Scientist: The target is a nucleotidyltransferase, or possibly one domain of it: MNKAEVIERYRELVEDLTLPPHQVILSAGAALVVMGIREETSDLDVDVPTSVFNWASNKFGVIENETVNKRVQYTPLVDLHEYDENTGVVCIEGVWLYSPTELLKQKHWLTKLADRTDVKTQQDHRDIRQLEILTQSQPFTARALL

The starting minibinder is: MSLREEIRRLAAEVPGGRYYERDGIYAIETPDFIVAFPPSSPRSEFDILDDFRRTLRILLALARR

Here is the predicted structure of the unmutated complex.
Amino acid sequence: MNKAEVIERYRELVEDLTLPPHQVILSAGAALVVMGIREETSDLDVDVPTSVFNWASNKFGVIENETVNKRVQYTPLVDLHEYDENTGVVCIEGVWLYSPTELLKQKHWLTKLADRTDVKTQQDHRDIRQLEILTQSQPFTARALL
Amino acid sequence: MSLREEIRRLAAEVPGGRYYERDGIYAIETPDFIVAFPPSSPRSEFDILDDFRRTLRILLALARR
């Protein structure tokens, strides 16, 4: 999925879940594609409120493995996770996603997992590099502090 | 200066920026994006403000592409 496809699938998901868009938070590769720092992703990783996650868990079942917290496979393309309400979010083109600083933290954490595959770890390092390039392309000035 | 006032000041420096609060969440809206950060424990107000600035810089850079 490219950016346009991710946005279309996100809008369809929001409608299908019957949720406000700000309660459907893109993470992982799909979030990076919407930001324009990654060209493609294969699926949607989406965080939803606890009540929605619990409903989906009861309807579709929960998947757990050794490295990933609970998720629900909502469709073959969509995985649902529980939303962290204490985390910064952004909205781009009507799509809500975790902030780039939060996505960077998540990527650094993922690269430290012992059982993360080499392919995923290499993708994480590419994504980290692109996020860091964006943060350094215009040095932040401390205007408000001067 | 309070965190609220610092974020409001940042919003005034962003082209088309508007500050608002909703349910304890601080937000800056522009025509191109919204940035929203809830205060979270144990994060300090300095760390929240720093994340706001970094996120704004990234999103402004993306909007210029």

Colleague: Every structure and change in binding here is predicted by computation, not measured.

Scientist: The binder's I58, on helix 2, rests against target P100, L134 and T135. Does I58V improve affinity?

Colleague: No, predicted affinity is steady. Valine reaches the same residues, so isoleucine's extra carbon seems dispensable. The starting design remains the reference, the best so far, on which each step builds.

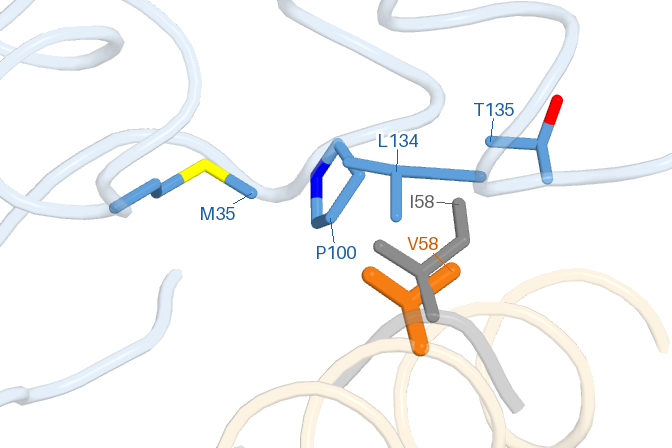
I58V beside target P100, L134 and T135, with the old side chain gray, the new one orange and target residues blue. Only one of the repeated predictions is pictured each time, with dashes for its possible hydrogen bonds; only those that persist from model to model count as bonds in the text.

Scientist: Does R9F/I34Q/I58Y/R64K reduce affinity? Besides I58, it changes I34 on strand 3, which pairs backbones with target C91 and touches C91 and W96. Binder R9 and R64 have no stable contacts.

Colleague: Yes, predicted affinity falls sharply, and no reliable binding arrangement emerges. Tyrosine may crowd the site at 58, or glutamine may spoil a nonpolar contact at 34, but their effects can't be separated.

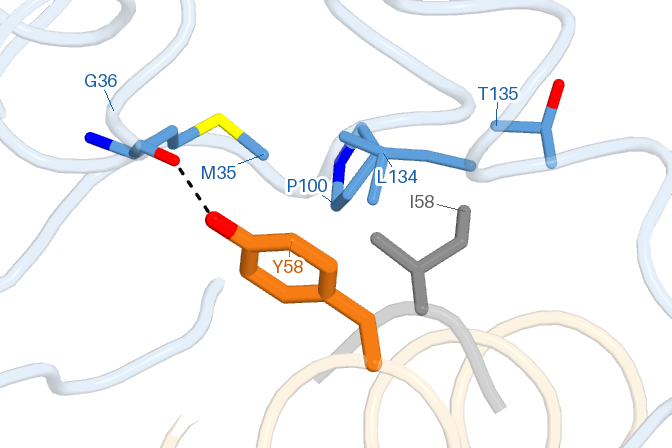
I58Y near target M35, P100, L134 and T135.

Scientist: Does R9K/F33D/R57A/I58F leave binding intact? Binder F33 grazes target C91, while R57 on helix 2 hydrogen-bonds to the target's Q138 backbone and lies against Q138, P139 and F140.

Colleague: No, modelled binding is badly impaired, again with no dependable placement. Both failures put an aromatic ring at 58, which suggests limited room, though the other mutations could be responsible.

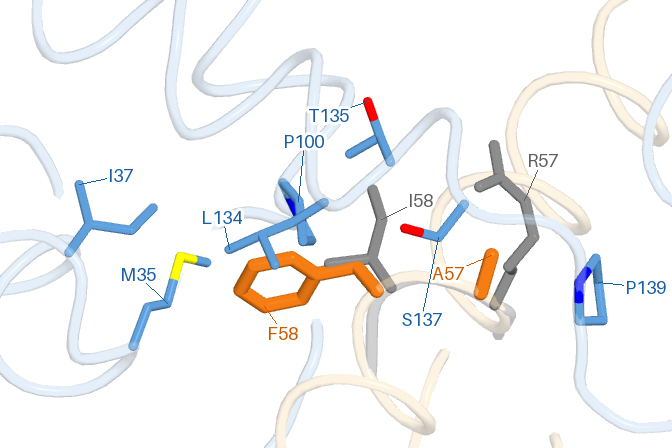
I58F and R57A near target P100, L134, T135 and P139.

Scientist: T55 on helix 2 only brushes target V90, S99 and P100. Can I order T55Q without worrying about losing binding?

Colleague: Binding is expected to hold steady. Glutamine meets target S99 and hydrogen-bonds to T101, while binder V35 loses target V90. Gains and losses may cancel, and the reference stays.

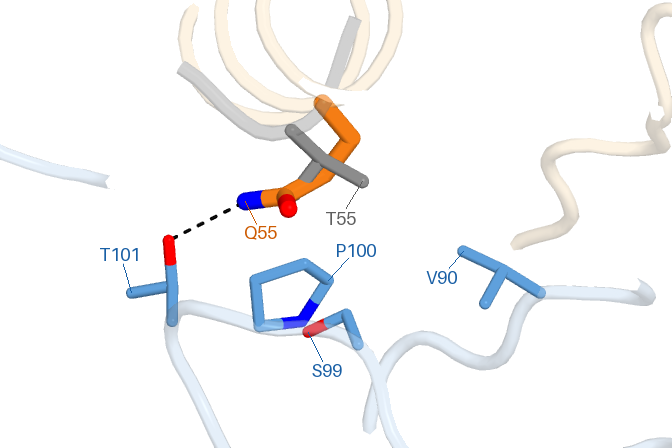
T55Q beside target V90, S99, P100 and T101.

Scientist: Does T55S, at that same lightly touching position, make this a weaker binder?

Colleague: Not weaker; it's predicted to be much stronger, and becomes the reference. Serine skims the same residues, while on the binder's helix 1 L10 gains target A144, and nearby P15 gains target F140. Losing a methyl may let the binder settle differently, but the local contacts don't explain so large a gain.

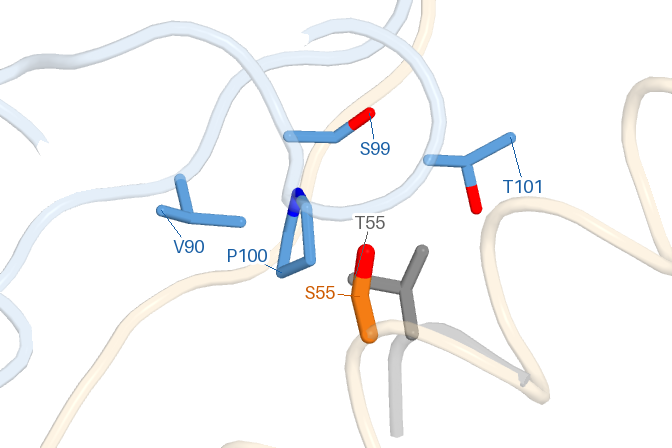
T55S beside target V90, S99, P100 and T101.

Scientist: What affinity change is expected for L10E/V35K? L10 now touches target A144, and V35 on strand 3 sits against target V90.

Colleague: A decrease, so neither is kept. Glutamate makes no lasting contact, lysine only grazes the target around V90, and binder I34 loses target W96. Putting charges in place of nonpolar contacts is a plausible cause, at either position.

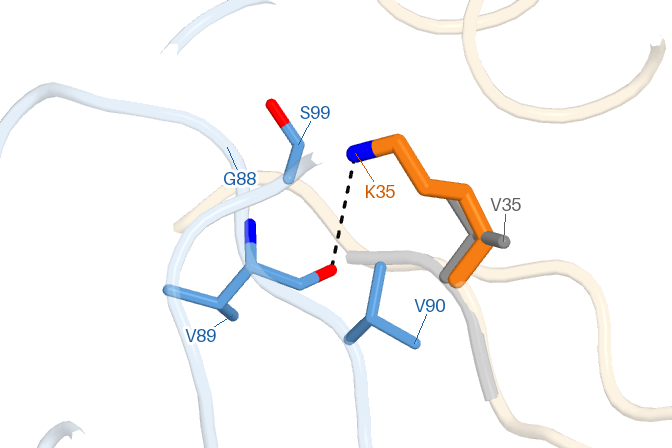
V35K near target G88, V89, V90 and S99.

Scientist: Does A36V/R53K/R57F/L62V improve affinity? A36 pairs backbones with target V89. R53 and R57 now hydrogen-bond to the target backbone at A144 and T135, respectively, and both touch L145. Binder L62 meets target M35 and L134.

Colleague: No, computed affinity drops steeply and the binder shifts. V36 keeps the pairing and F57 lies on target T141 and L145, but both arginine hydrogen bonds vanish and V62 loses target M35. Any of these changes might contribute.

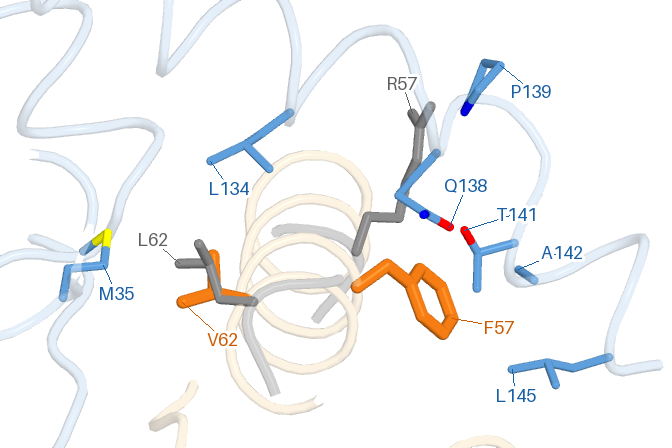
R57F and L62V near target M35, L134, T141 and L145.

Scientist: Does I25M/F37Y/R57I/I58V reduce affinity? I25 on strand 2 has no stable contact, F37 on strand 3 covers the target's N86, T87 and G88 loop, and R57 and I58 sit as before.

Colleague: No, predicted affinity increases, and this becomes the reference. M25 reaches target H22 and W96, and Y37 hydrogen-bonds to the target's N86 backbone. I57 makes only glancing contact, while V58 keeps its partners. Methionine's reach or tyrosine's hydroxyl may help, but neither is isolated.

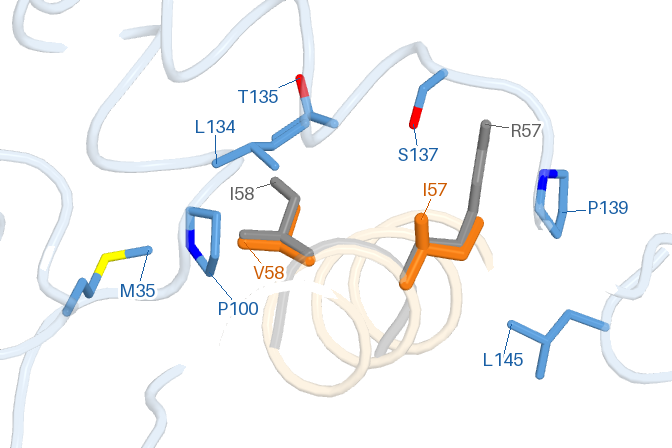
R57I and I58V near target P100, L134, T135, P139 and L145.

Scientist: Does P39I/R54N leave binding intact? P39, in a loop, has no regular partner, and R54 on helix 2 hydrogen-bonds to the target's T135 backbone.

Colleague: Yes, and modelled binding improves, so both mutations join the reference. N54 hydrogen-bonds to target T101 and rests on T135. I39 still has no partner, though neighbouring P38 gains target E85. Either the shorter polar side chain or a loop freed of proline could be helping.

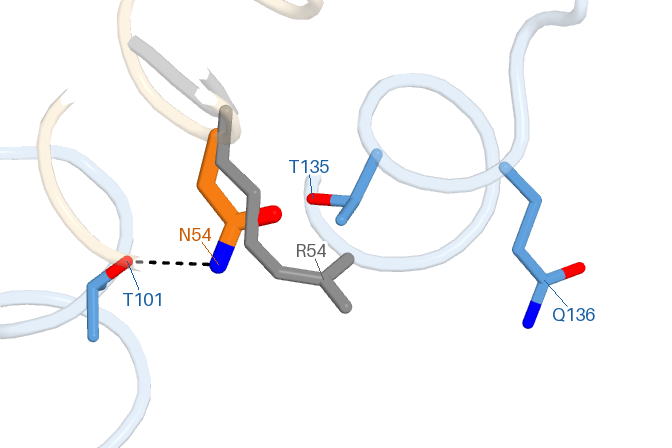
R54N beside target T101, T135 and Q136.

Scientist: Can I order R43A/I57T without losing binding? Loop residue R43 is near the target's similarly charged K105, and I57 now lies against target T135 and F140.

Colleague: Binding is predicted to hold, and the reference is unchanged. Alanine removes the like-charge pairing. T57 loses target F140, but binder L10 and V14 pick it up, which may compensate.

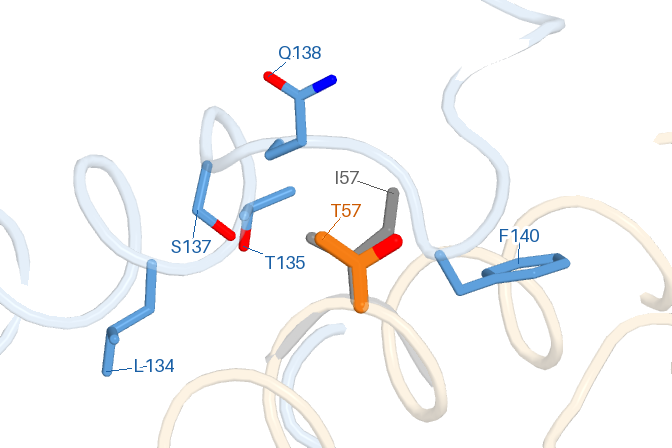
I57T near target L134, T135 and F140.

Scientist: Does I34L/A36Q/R43I/L56T make a weaker binder? I34 and A36 pair with the target strand and touch its W96, R43 is near target K105, and L56 on helix 2 contacts target F140.

Colleague: Not weaker, just equivalent in the predictions, so it isn't kept. L34 and Q36 preserve the pairing and the W96 contact, although T56 and M25 disengage. Backbone hydrogen bonds need no particular side chain, which may explain the strand's tolerance.

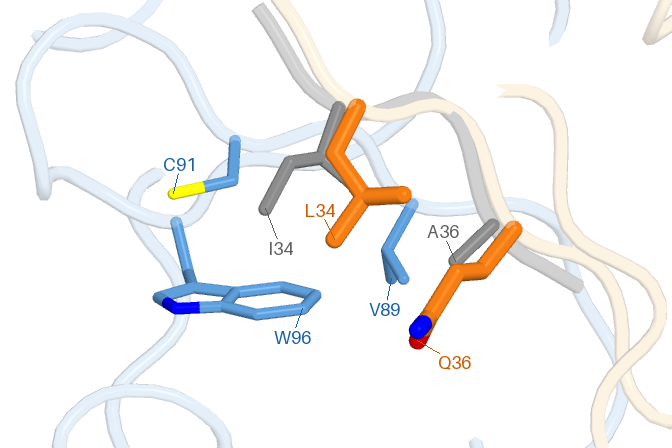
I34L and A36Q beside target V89, C91 and W96.

Scientist: What is the expected affinity change for E21V/N54K? E21 on strand 1 has no stable contact, while N54 bonds to target T101 and touches T135.

Colleague: None to speak of, and the reference stands. V21 stays unengaged and K54 only grazes T101. Asparagine's hydrogen bond therefore looks dispensable, which cautions against crediting it with the earlier gain.

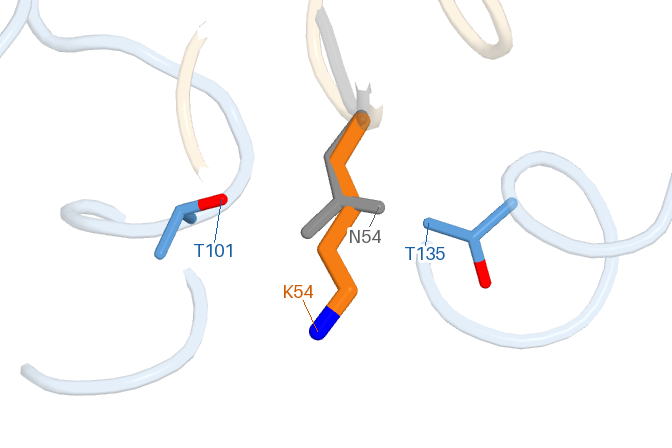
N54K beside target T101 and T135.

Scientist: L59 on helix 2 leans on target V90. Does L59M improve affinity?

Colleague: No, computed affinity is level, so leucine stays. Methionine touches target I92 as well as V90, but binder V35 loses V90. That looks like an even trade of nonpolar contacts.

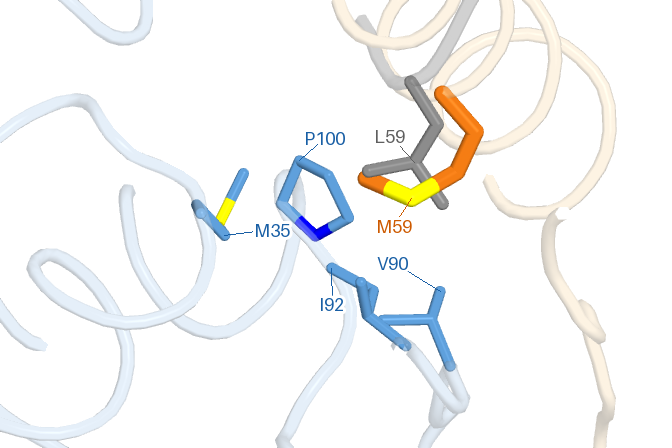
L59M near target M35, V90 and I92.

Scientist: Does S55D reduce affinity? The serine still just skims target V90, S99 and P100.

Colleague: No, predicted affinity seems steady, and serine is retained. Aspartate hydrogen-bonds to target S99 and T101, as does binder Y37, but M25 and A36 come away from target W96. Those losses, or the cost of stripping water from a charge, may offset the new bonds.

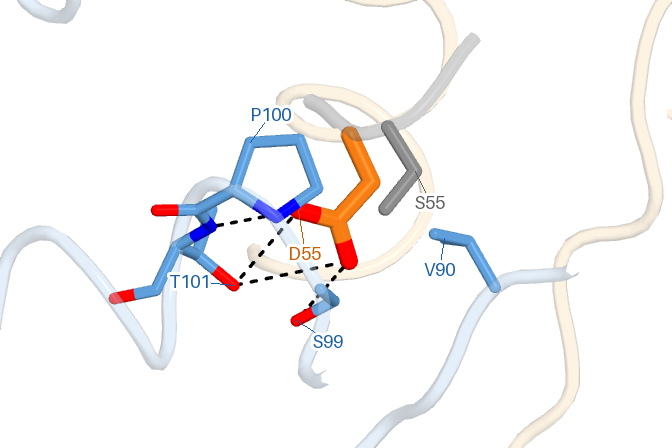
S55D beside target S99, P100 and T101.

Scientist: Does Y37F/P42R/R43A/V58T leave binding intact? Y37 bonds to the backbone of target N86, a residue that binder P42 also touches. R43 is near target K105, and V58 sits against target P100, L134 and T135.

Colleague: Yes, modelled binding is essentially untouched, and the reference stays. F37 still covers the target loop without its hydrogen bond, while R42's backbone bonds to N86. T58 keeps target P100 and L134, probably because threonine is shaped like valine.

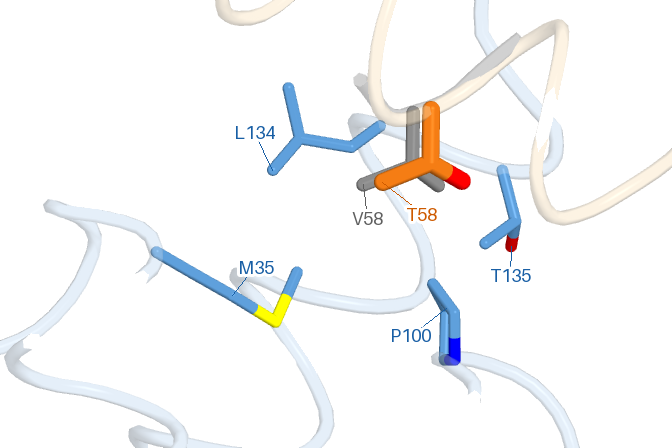
V58T near target P100, L134 and T135.

Scientist: Can I order V35L/R53F without losing binding? V35 touches target V90, and R53 currently has no lasting contact.

Colleague: Binding is expected to stay level, so neither is adopted. F53 finds target A142, but L35 only brushes the target strand, and binder I34 and A36 lose target W96. The added contact may be balanced by a looser fit along the strand.

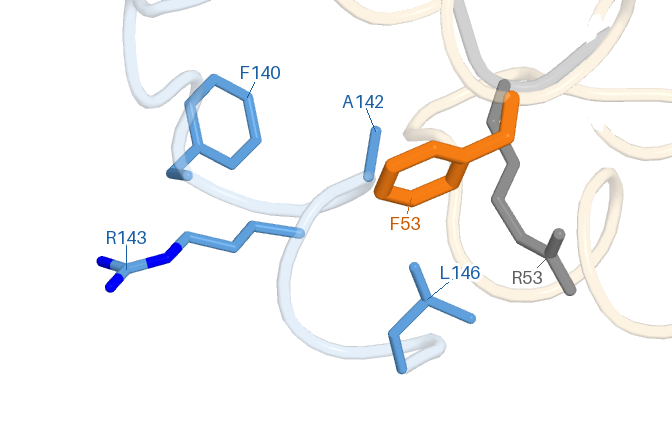
R53F near target F140, A142 and L146.

Scientist: Does L59R/R64Q make this a weaker binder? L59 rests on target V90, and R64, near the end of helix 2, grazes target P139.

Colleague: Not weaker; it's predicted to be equivalent, and isn't carried forward. R59 hydrogen-bonds to the target's M35 backbone and lies along I92, while Q64 settles against target P139. Arginine's long carbon chain may stand in for leucine while its tip finds a polar partner.

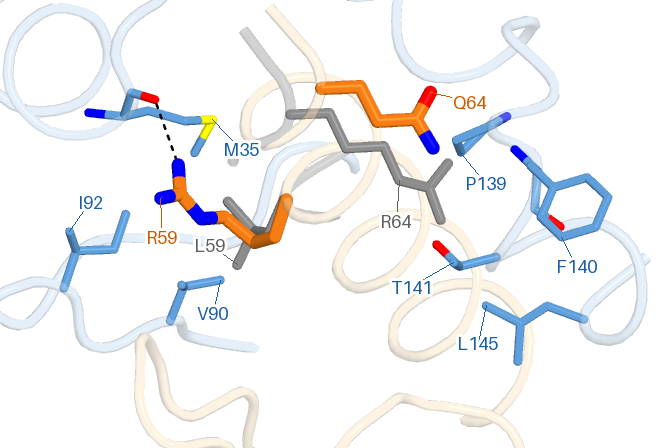
L59R and R64Q near target M35, V90, I92 and P139.

Scientist: Which design comes out best overall?

Colleague: The one carrying I25M/F37Y/P39I/R54N/T55S/R57I/I58V, with a confidently modelled interface and far better predicted binding than the start: MSLREEIRRLAAEVPGGRYYERDGMYAIETPDFIVAYPISSPRSEFDILDDFRNSLIVLLALARR

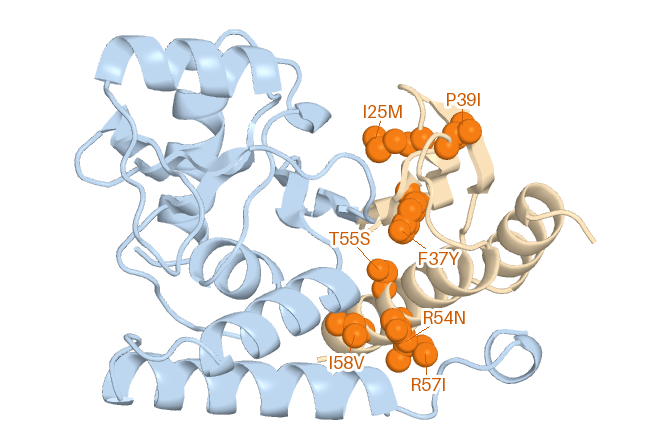
The final complex, with the target pale blue, the binder pale orange and side chains that differ from the start as orange spheres.

Scientist: So what does this target want from a binder?

Colleague: The predictions favor a strand paired with the target's own, alongside a closely fitting helix. On the strand, binder positions 34 and 36 make backbone bonds to target C91 and V89 and accept some side-chain variation. A nonpolar residue at 35 faces target V90, an aromatic at 37 covers the target's N86 to G88 loop, and methionine at 25 extends the contact to target H22 and W96.

On helix 2, they favor a compact branched residue at 58 against target P100 and L134, and leucine at 62 against target M35, I37 and L134. Position 59 accepts leucine, methionine or arginine. Serine in place of threonine at 55 is the only gain traced to a single mutation, and aspartate does about as well as serine. Asparagine at 54 and isoleucine at 57 fit, but both appear replaceable.

The predictions argue against aromatics at 58, charges replacing the nonpolar residues at 10 and 35, and disturbing several helix contacts together, although each warning comes from combined mutations. Extra hydrogen bonds around target S99 and T101 don't by themselves promise better predicted binding.